# A minibinder interface with a GIY-YIG domain-containing protein

The target was a GIY-YIG domain-containing protein from Bacillota.

Target sequence: MKQEGHSPKGTPFYCCQEFIYRKGRISMNYTYILTCADGTFYCGWTNDLDKRLKVHNQGKGAKYTKPRRPVVLSYYEAFETKQEAMSREYAIKHMSRAEKEHLIKKTGFQRTS

Starting minibinder sequence: EKEELRILAINIRYANYGSPEFVKSLFRRMAEILGMKNADKLMKEVDEKMKKSEEERKKFFEKKADEYEKKIDALQ

Here is the predicted structure of the unmutated complex.
Amino acid sequence: MKQEGHSPKGTPFYCCQEFIYRKGRISMNYTYILTCADGTFYCGWTNDLDKRLKVHNQGKGAKYTKPRRPVVLSYYEAFETKQEAMSREYAIKHMSRAEKEHLIKKTGFQRTS
Amino acid sequence: EKEELRILAINIRYANYGSPEFVKSLFRRMAEILGMKNADKLMKEVDEKMKKSEEERKKFFEKKADEYEKKIDALQ
């Protein structure tokens, strides 16, 4: 149940050039999968993976992940626009568990505990 | 492989919320992929830092994540 996707603002935003000169998450948008403590998956999007992982594990990320902490980052894709990341989030949320497992397997990352 | 390393580095940066076993598994896997020779020394260092204050642990994990991200970028 991935209910707490943050709705992006429809307002104009700053030119990406000011953020691109810094290597980092500020210049990109991410769709991600978390593996929860009960083995279930949570899909979301963010412009800052590190901050988002922190927020989830503090219990402030989503209703679904709060009782299923700790959560770990298992997969991400990077996009230039939030619209792309949001569109991909929707697609992943509608995937079966097997399809999500396939995405995670491609990264090589496995949560063993 | 490069994607797994980045996922590991991100998880390491915020490992402060994980159990000691989980934290060590992240470092062990990172060391395995990167071919590091001093994994036992690293595990002992992680164990010692897990006993420190929250602030010291956060600084340690942030430092390690930065180091690993540099190594990952250099794999290009």

All structures and binding effects described here were predicted by computation rather than measured.

## Binder helix 1 and the target's helix and strand

The modeled complex suggested that Ile10Arg/Lys58Arg greatly loosened binding relative to the starting design, the first baseline. Binder Ile10, in helix 1, had rested against target Leu49 and Leu73, while binder Lys58, in helix 4, had no lasting contact. The variant could not be placed reliably. A charge between leucines was a plausible cause, although the mutations were not tested separately.

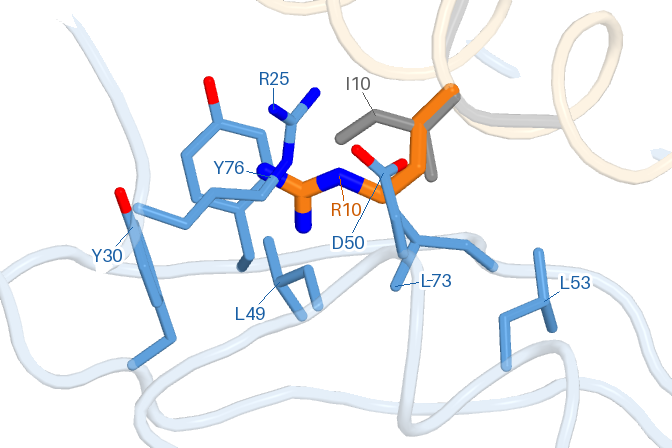
Ile10Arg is overlaid on the baseline pose near target Leu49, Asp50 and Leu73, with the old side chain gray, the new one orange and target residues blue. Dashes in these pictures mark polar contacts in a single prediction; the text counts only contacts that most of the models share.

Carrying Arg13His, the binder was predicted to bind far worse than the baseline. Binder Arg13 had sat near the like charge of target Arg25, and the histidine variant found no dependable binding position. Removing a repulsion should have helped, so this contact did not explain the loss.

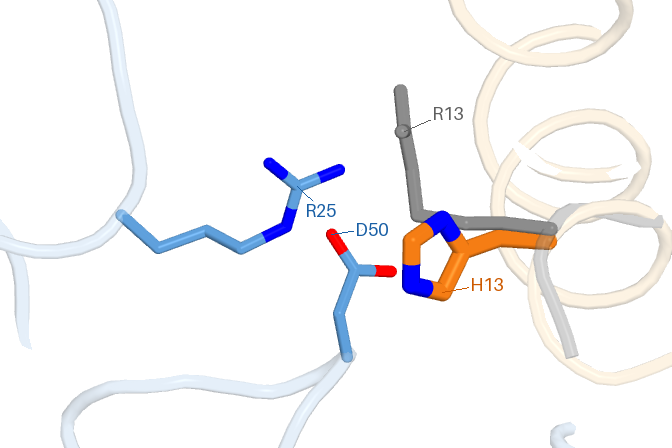
Arg13His is overlaid on the baseline pose beside target Arg25 and Asp50.

Given Glu3Arg/Lys58Phe, the model expected greatly improved binding. Binder Glu3 had simply leaned on target Thr107. Arg3 kept that contact, lay against target Tyr76, and hydrogen-bonded to target Tyr75 and the Tyr76 backbone. Binder position 58 still had no lasting contact. Arginine's reach and hydrogen-bond donors offered a likely explanation, but neither mutation was isolated. Both entered the new baseline.

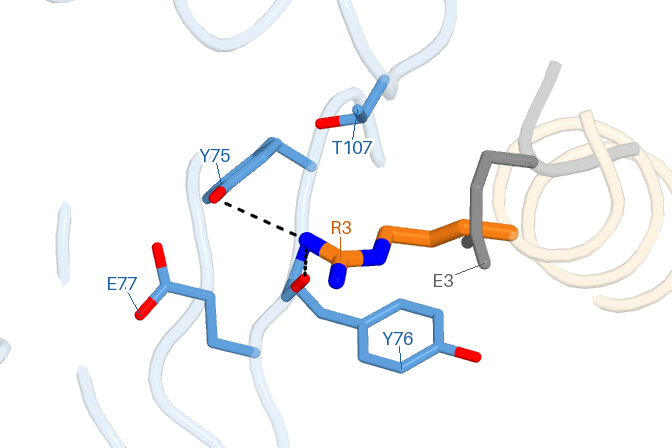
Glu3Arg is shown with target Tyr75, Tyr76, Glu77 and Thr107.

## Tyr17, binder helix 2 and the target's C-terminal loop

For Tyr17Ile/Leu26Ala, the prediction was a large regression from the baseline. Binder Tyr17 had touched target Asn57, and binder Leu26, in helix 2, had met target Phe109. No trustworthy complex emerged for the variant. Both side chains became smaller, so either or both could have left too little surface against the target.

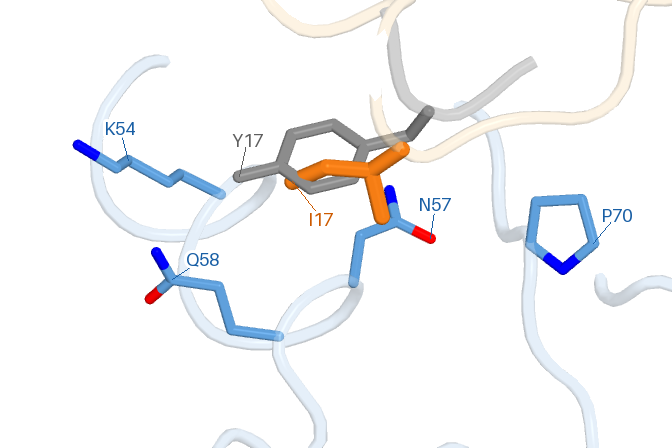
Tyr17Ile is shown with target Lys54, Asn57, Gln58 and Pro70.

Phe22Ile made predicted binding weaker. Binder Phe22 had bridged target Val72, on a strand, and Phe109, in the C-terminal loop. Ile22 lost both and touched target Arg111 instead. The shorter, branched side chain probably could not span this hydrophobic patch as the ring had, and the baseline kept Phe22.

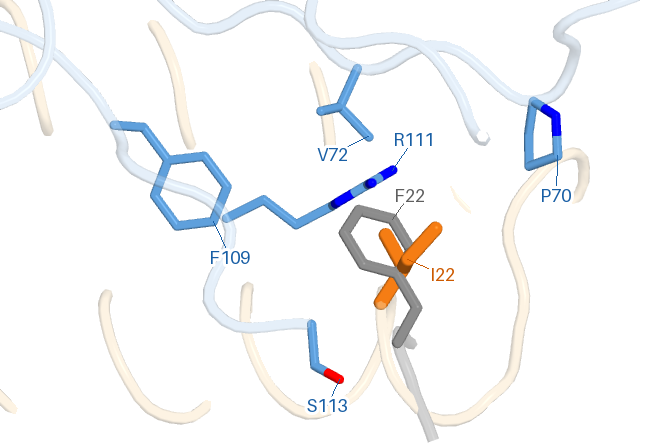
Phe22Ile is shown with target Val72, Phe109 and Arg111.

The modeled complex suggested that Ser25Glu tightened binding greatly. Binder Ser25 had only grazed target Thr112. Glu25 lay along target Phe109, Arg111 and Thr112, and hydrogen-bonded to the side chains and backbone of Thr112 and Ser113. A carboxylate readily accepts hydrogen bonds from hydroxyl and amide groups, and glutamate apparently had the length to reach them. This variant became the baseline.

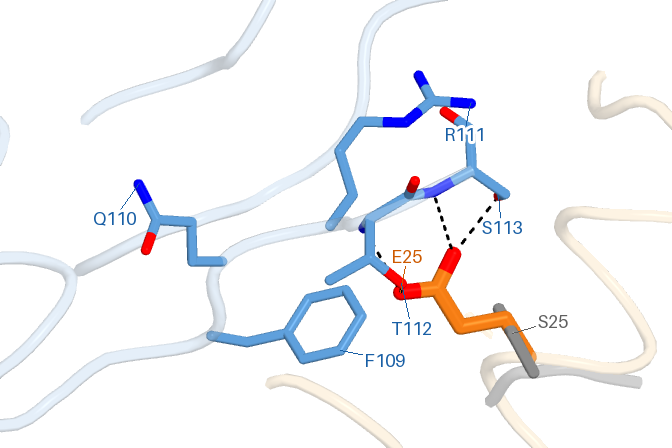
Ser25Glu is shown with the target loop from Phe109 to Ser113.

## Positions 4 and 14 of binder helix 1

Carrying Tyr14Gln, the binder was expected to bind far worse than the baseline. Binder Tyr14 had lain across Asp50, Leu53 and Lys54 of a target helix and hydrogen-bonded to the Asp50 backbone. With glutamine, the placement became uncertain. Glutamine can also form hydrogen bonds, so the missing feature was probably the broad aromatic surface.

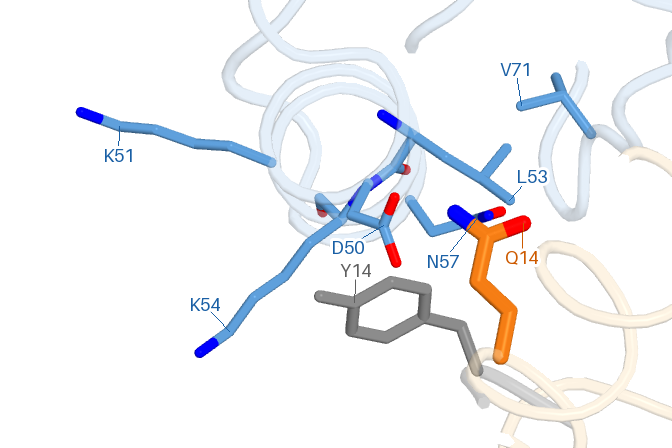
Tyr14Gln is overlaid on the baseline pose near target Asp50, Leu53 and Lys54.

Given Glu4Ala, the model expected diminished binding. Binder Glu4 had only brushed target Thr107, Gly108 and Phe109, and Ala4 still brushed Thr107 and Gly108. Elsewhere, binder Glu25 lost its contact with target Arg111 and its hydrogen bonds to Ser113. The cost may therefore have been indirect, through a shift in the target loop. Glu4 stayed.

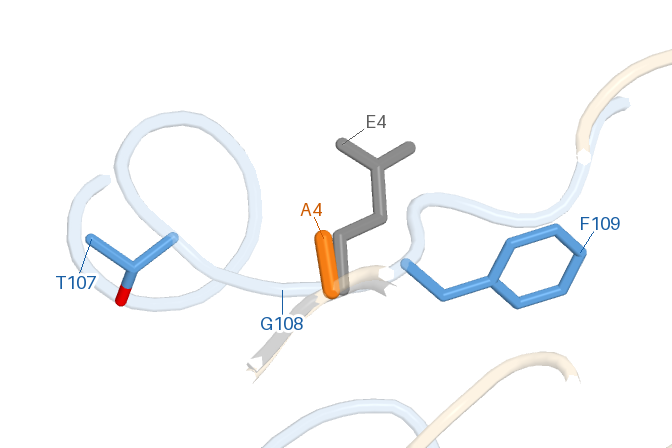
Glu4Ala is shown with target Thr107, Gly108 and Phe109.

For Tyr14Phe, the prediction was an improvement on the baseline. Binder Phe14 kept the contacts with target Asp50, Leu53 and Lys54 while giving up the backbone hydrogen bond. Together with the glutamine result, this suggested that the ring mattered and the hydroxyl was dispensable. The contacts alone did not explain the gain, though a hydroxyl can cost more to remove from water than its hydrogen bond repays. Phe14 was carried forward.

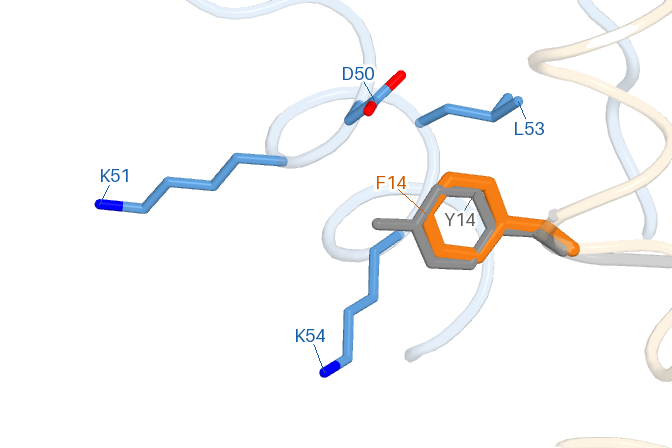
Tyr14Phe is shown with target Asp50, Lys51, Leu53 and Lys54.

## The target's strand and loop

Glu25Leu/Arg29Asn made predicted binding much weaker. Binder Glu25 had held target Thr112 and Ser113 through hydrogen bonds, whereas binder Arg29 had only skimmed target Phe109. The variant's position on the target was unresolved. Leucine's side chain cannot form those bonds, which probably contributed, but an effect of Asn29 could not be excluded.

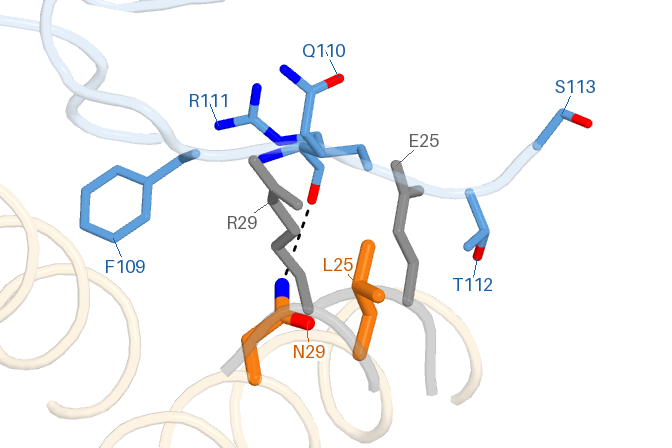
Glu25Leu/Arg29Asn is shown with target Phe109 through Ser113.

The modeled complex suggested that Ile7Phe loosened binding severely. Binder Ile7 had nestled between the target strand, from Leu73 to Tyr76, and loop residues Gly108 and Phe109. The phenylalanine variant gave no credible arrangement. So enclosed a site probably lacked room for a ring, however hydrophobic.

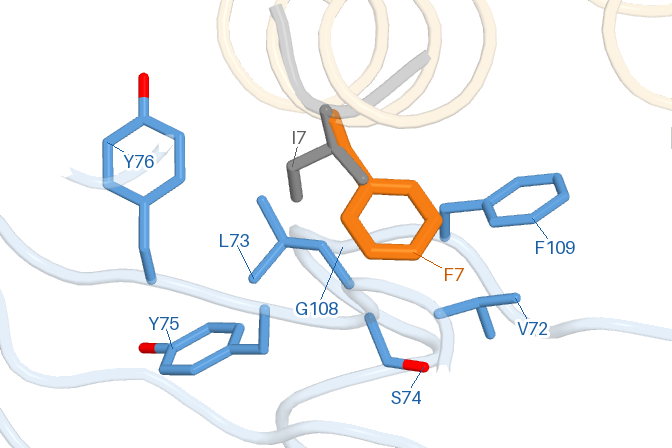
Ile7Phe is overlaid on the baseline pose among target Leu73 through Tyr76, Gly108 and Phe109.

Carrying Glu1Leu/Arg3Gln, the binder was predicted to bind worse than the baseline. Binder position 1 had no lasting contact before or after. Gln3 still touched target Tyr76 and hydrogen-bonded to the Tyr76 and Thr107 backbones, but lacked arginine's hydrogen bonds to the Tyr75 and Thr107 side chains. This fitted a preference for the longer donor, although the paired mutation left that unproven. Neither mutation was kept.

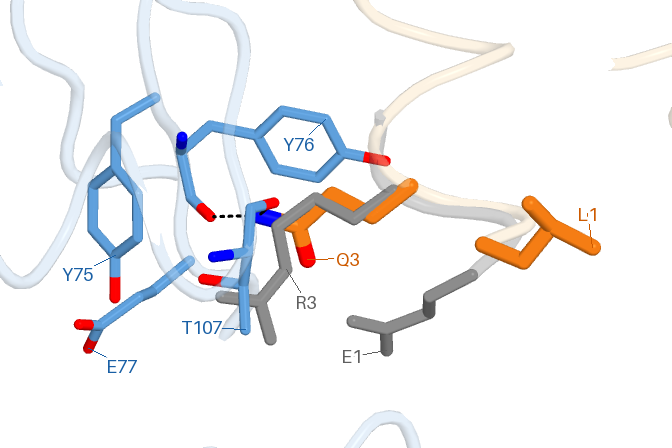
Arg3Gln, from Glu1Leu/Arg3Gln, is shown with target Tyr75, Tyr76, Glu77 and Thr107.

## The target helix around Asp50 and Asn57

Given Tyr17Arg, the model expected greatly diminished binding. Binder Arg17 touched target Asn57 just as tyrosine had, so the contacts did not account for the drop. One possibility was that a flexible, charged chain covered the target helix less well than a rigid ring.

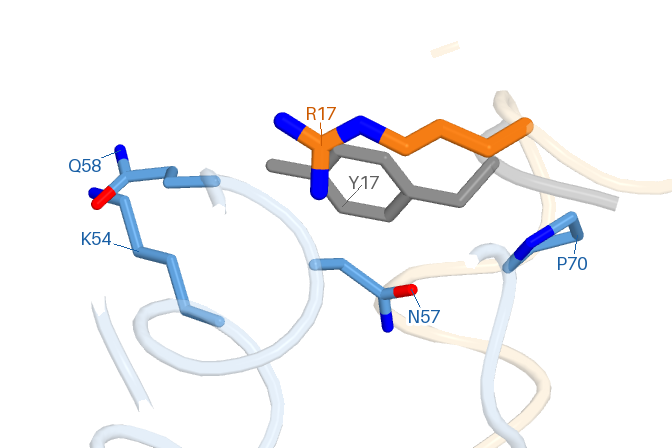
Tyr17Arg is shown with target Lys54, Asn57, Gln58 and Pro70.

For Arg13Leu, the prediction was a large regression. In this baseline, binder Arg13 formed a salt bridge with target Asp50. Leu13 still touched the aspartate but offered no countercharge. Histidine, shorter than arginine and mostly neutral, had also fared badly in the starting design, so the position appeared to need a long, positive side chain.

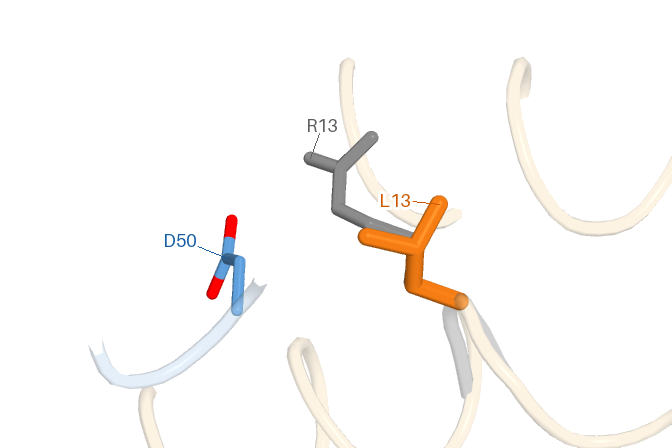
Arg13Leu is shown with target Asp50.

Tyr17Glu made predicted binding much weaker. Binder Glu17 also retained the contact with target Asn57, again leaving the loss unexplained by contacts. Because both charges had fared poorly, as had the variant containing isoleucine, loss of the aromatic ring was the simplest shared explanation. Tyr17 remained.

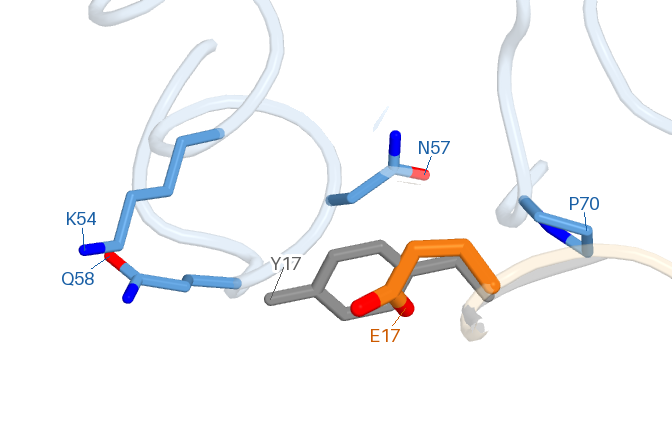
Tyr17Glu is shown with target Lys54, Asn57, Gln58 and Pro70.

## The target loop and binder helix 4

The modeled complex suggested that Glu25Gly loosened binding. Binder Gly25 made no lasting contact, giving up glutamate's hold on target Phe109 and Arg111 through Ser113. Glycine also tends to destabilize helices. As serine and the leucine-containing variant had likewise fallen short of glutamate, the loop seemed to favor a long hydrogen-bond acceptor, and Glu25 stayed.

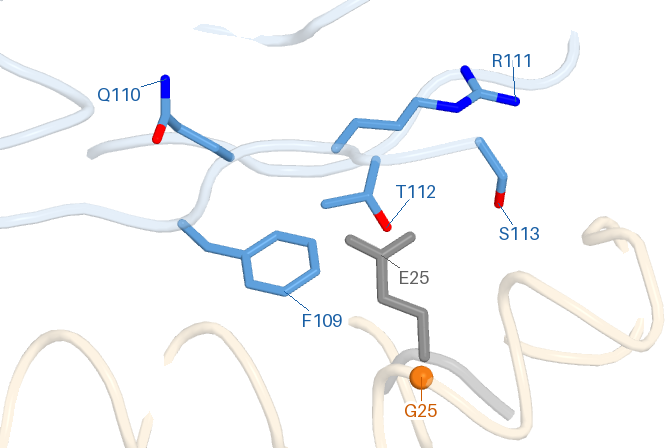
Glu25Gly is shown with target Phe109 through Ser113.

Carrying Leu8Ile, the binder was predicted to bind much like the baseline. Both side chains at this helix 1 position met target Phe109, and in the variant binder Arg29 touched that ring too. The site apparently tolerated either shape of a similarly sized hydrophobic residue. The baseline kept Leu8.

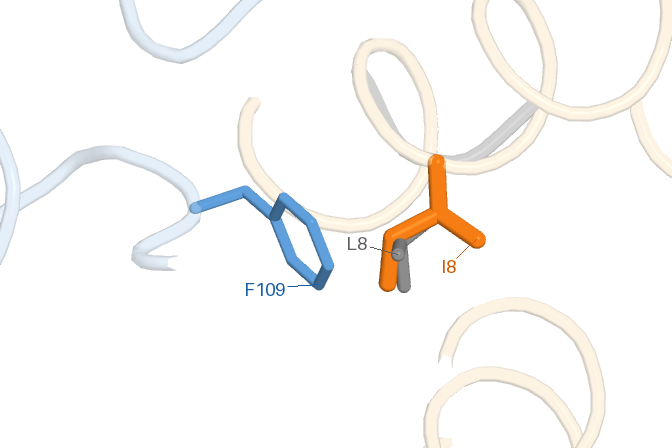
Leu8Ile is shown with target Phe109.

Given Glu69Asp, the model expected essentially unaltered binding. Binder Glu69, in helix 4, had sat near the like charge of target Asp50, while the shorter Asp69 had no lasting contact. That repulsion was presumably minor, and the mutation was not adopted.

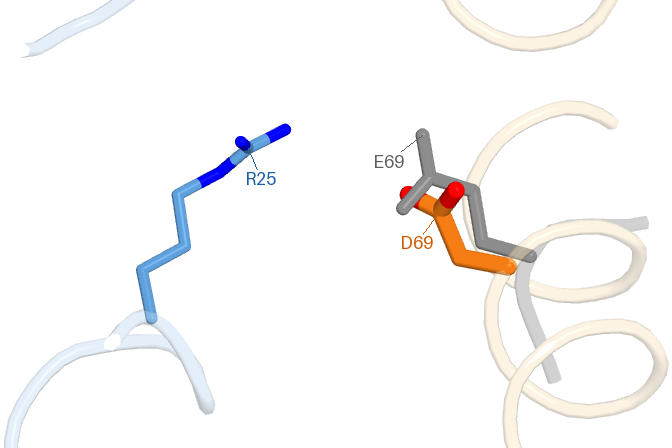
Glu69Asp is shown with target Arg25.

## What the target wants from a binder

The best design carried Glu3Arg/Tyr14Phe/Ser25Glu/Lys58Phe and was predicted to bind far better than the starting design.

Final minibinder sequence: EKRELRILAINIRFANYGSPEFVKELFRRMAEILGMKNADKLMKEVDEKMKKSEEERFKFFEKKADEYEKKIDALQ

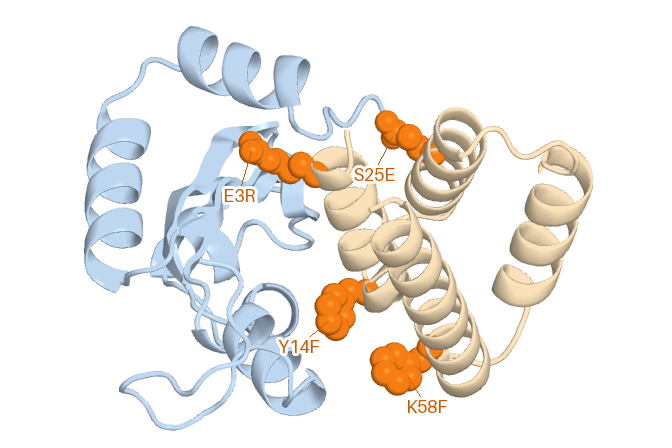
The final complex is shown with the target pale blue, the binder pale orange and the side chains that differ from the start as orange spheres.

The predictions favored a closely fitted hydrophobic center. Binder Ile7 sat between the target strand and loop, Ile10 met target Leu49 and Leu73, and Phe22 bridged target Val72 and Phe109. Leucine or isoleucine served at binder position 8. Along the target helix, aromatic rings were favored at binder positions 14 and 17, with phenylalanine ahead of tyrosine at 14.

Around this center, the predictions favored long polar side chains: binder Arg13 opposite target Asp50, binder Glu25 reaching target Thr112 and Ser113, and probably binder Arg3 beside target Tyr75 and Thr107. The evidence for binder positions 3, 10 and 26 came only from paired mutations, and any contribution from binder Phe58 remained unknown.

The predictions argued against enlarging binder Ile7 to a ring, giving up the rings at binder positions 14, 17 or 22, neutralizing Arg13, or trimming Glu4 or Glu25. In these models, an added hydrogen bond was worthwhile where it suited the local surface, as at the target loop, while the site beside target Leu53 did better with a plain ring.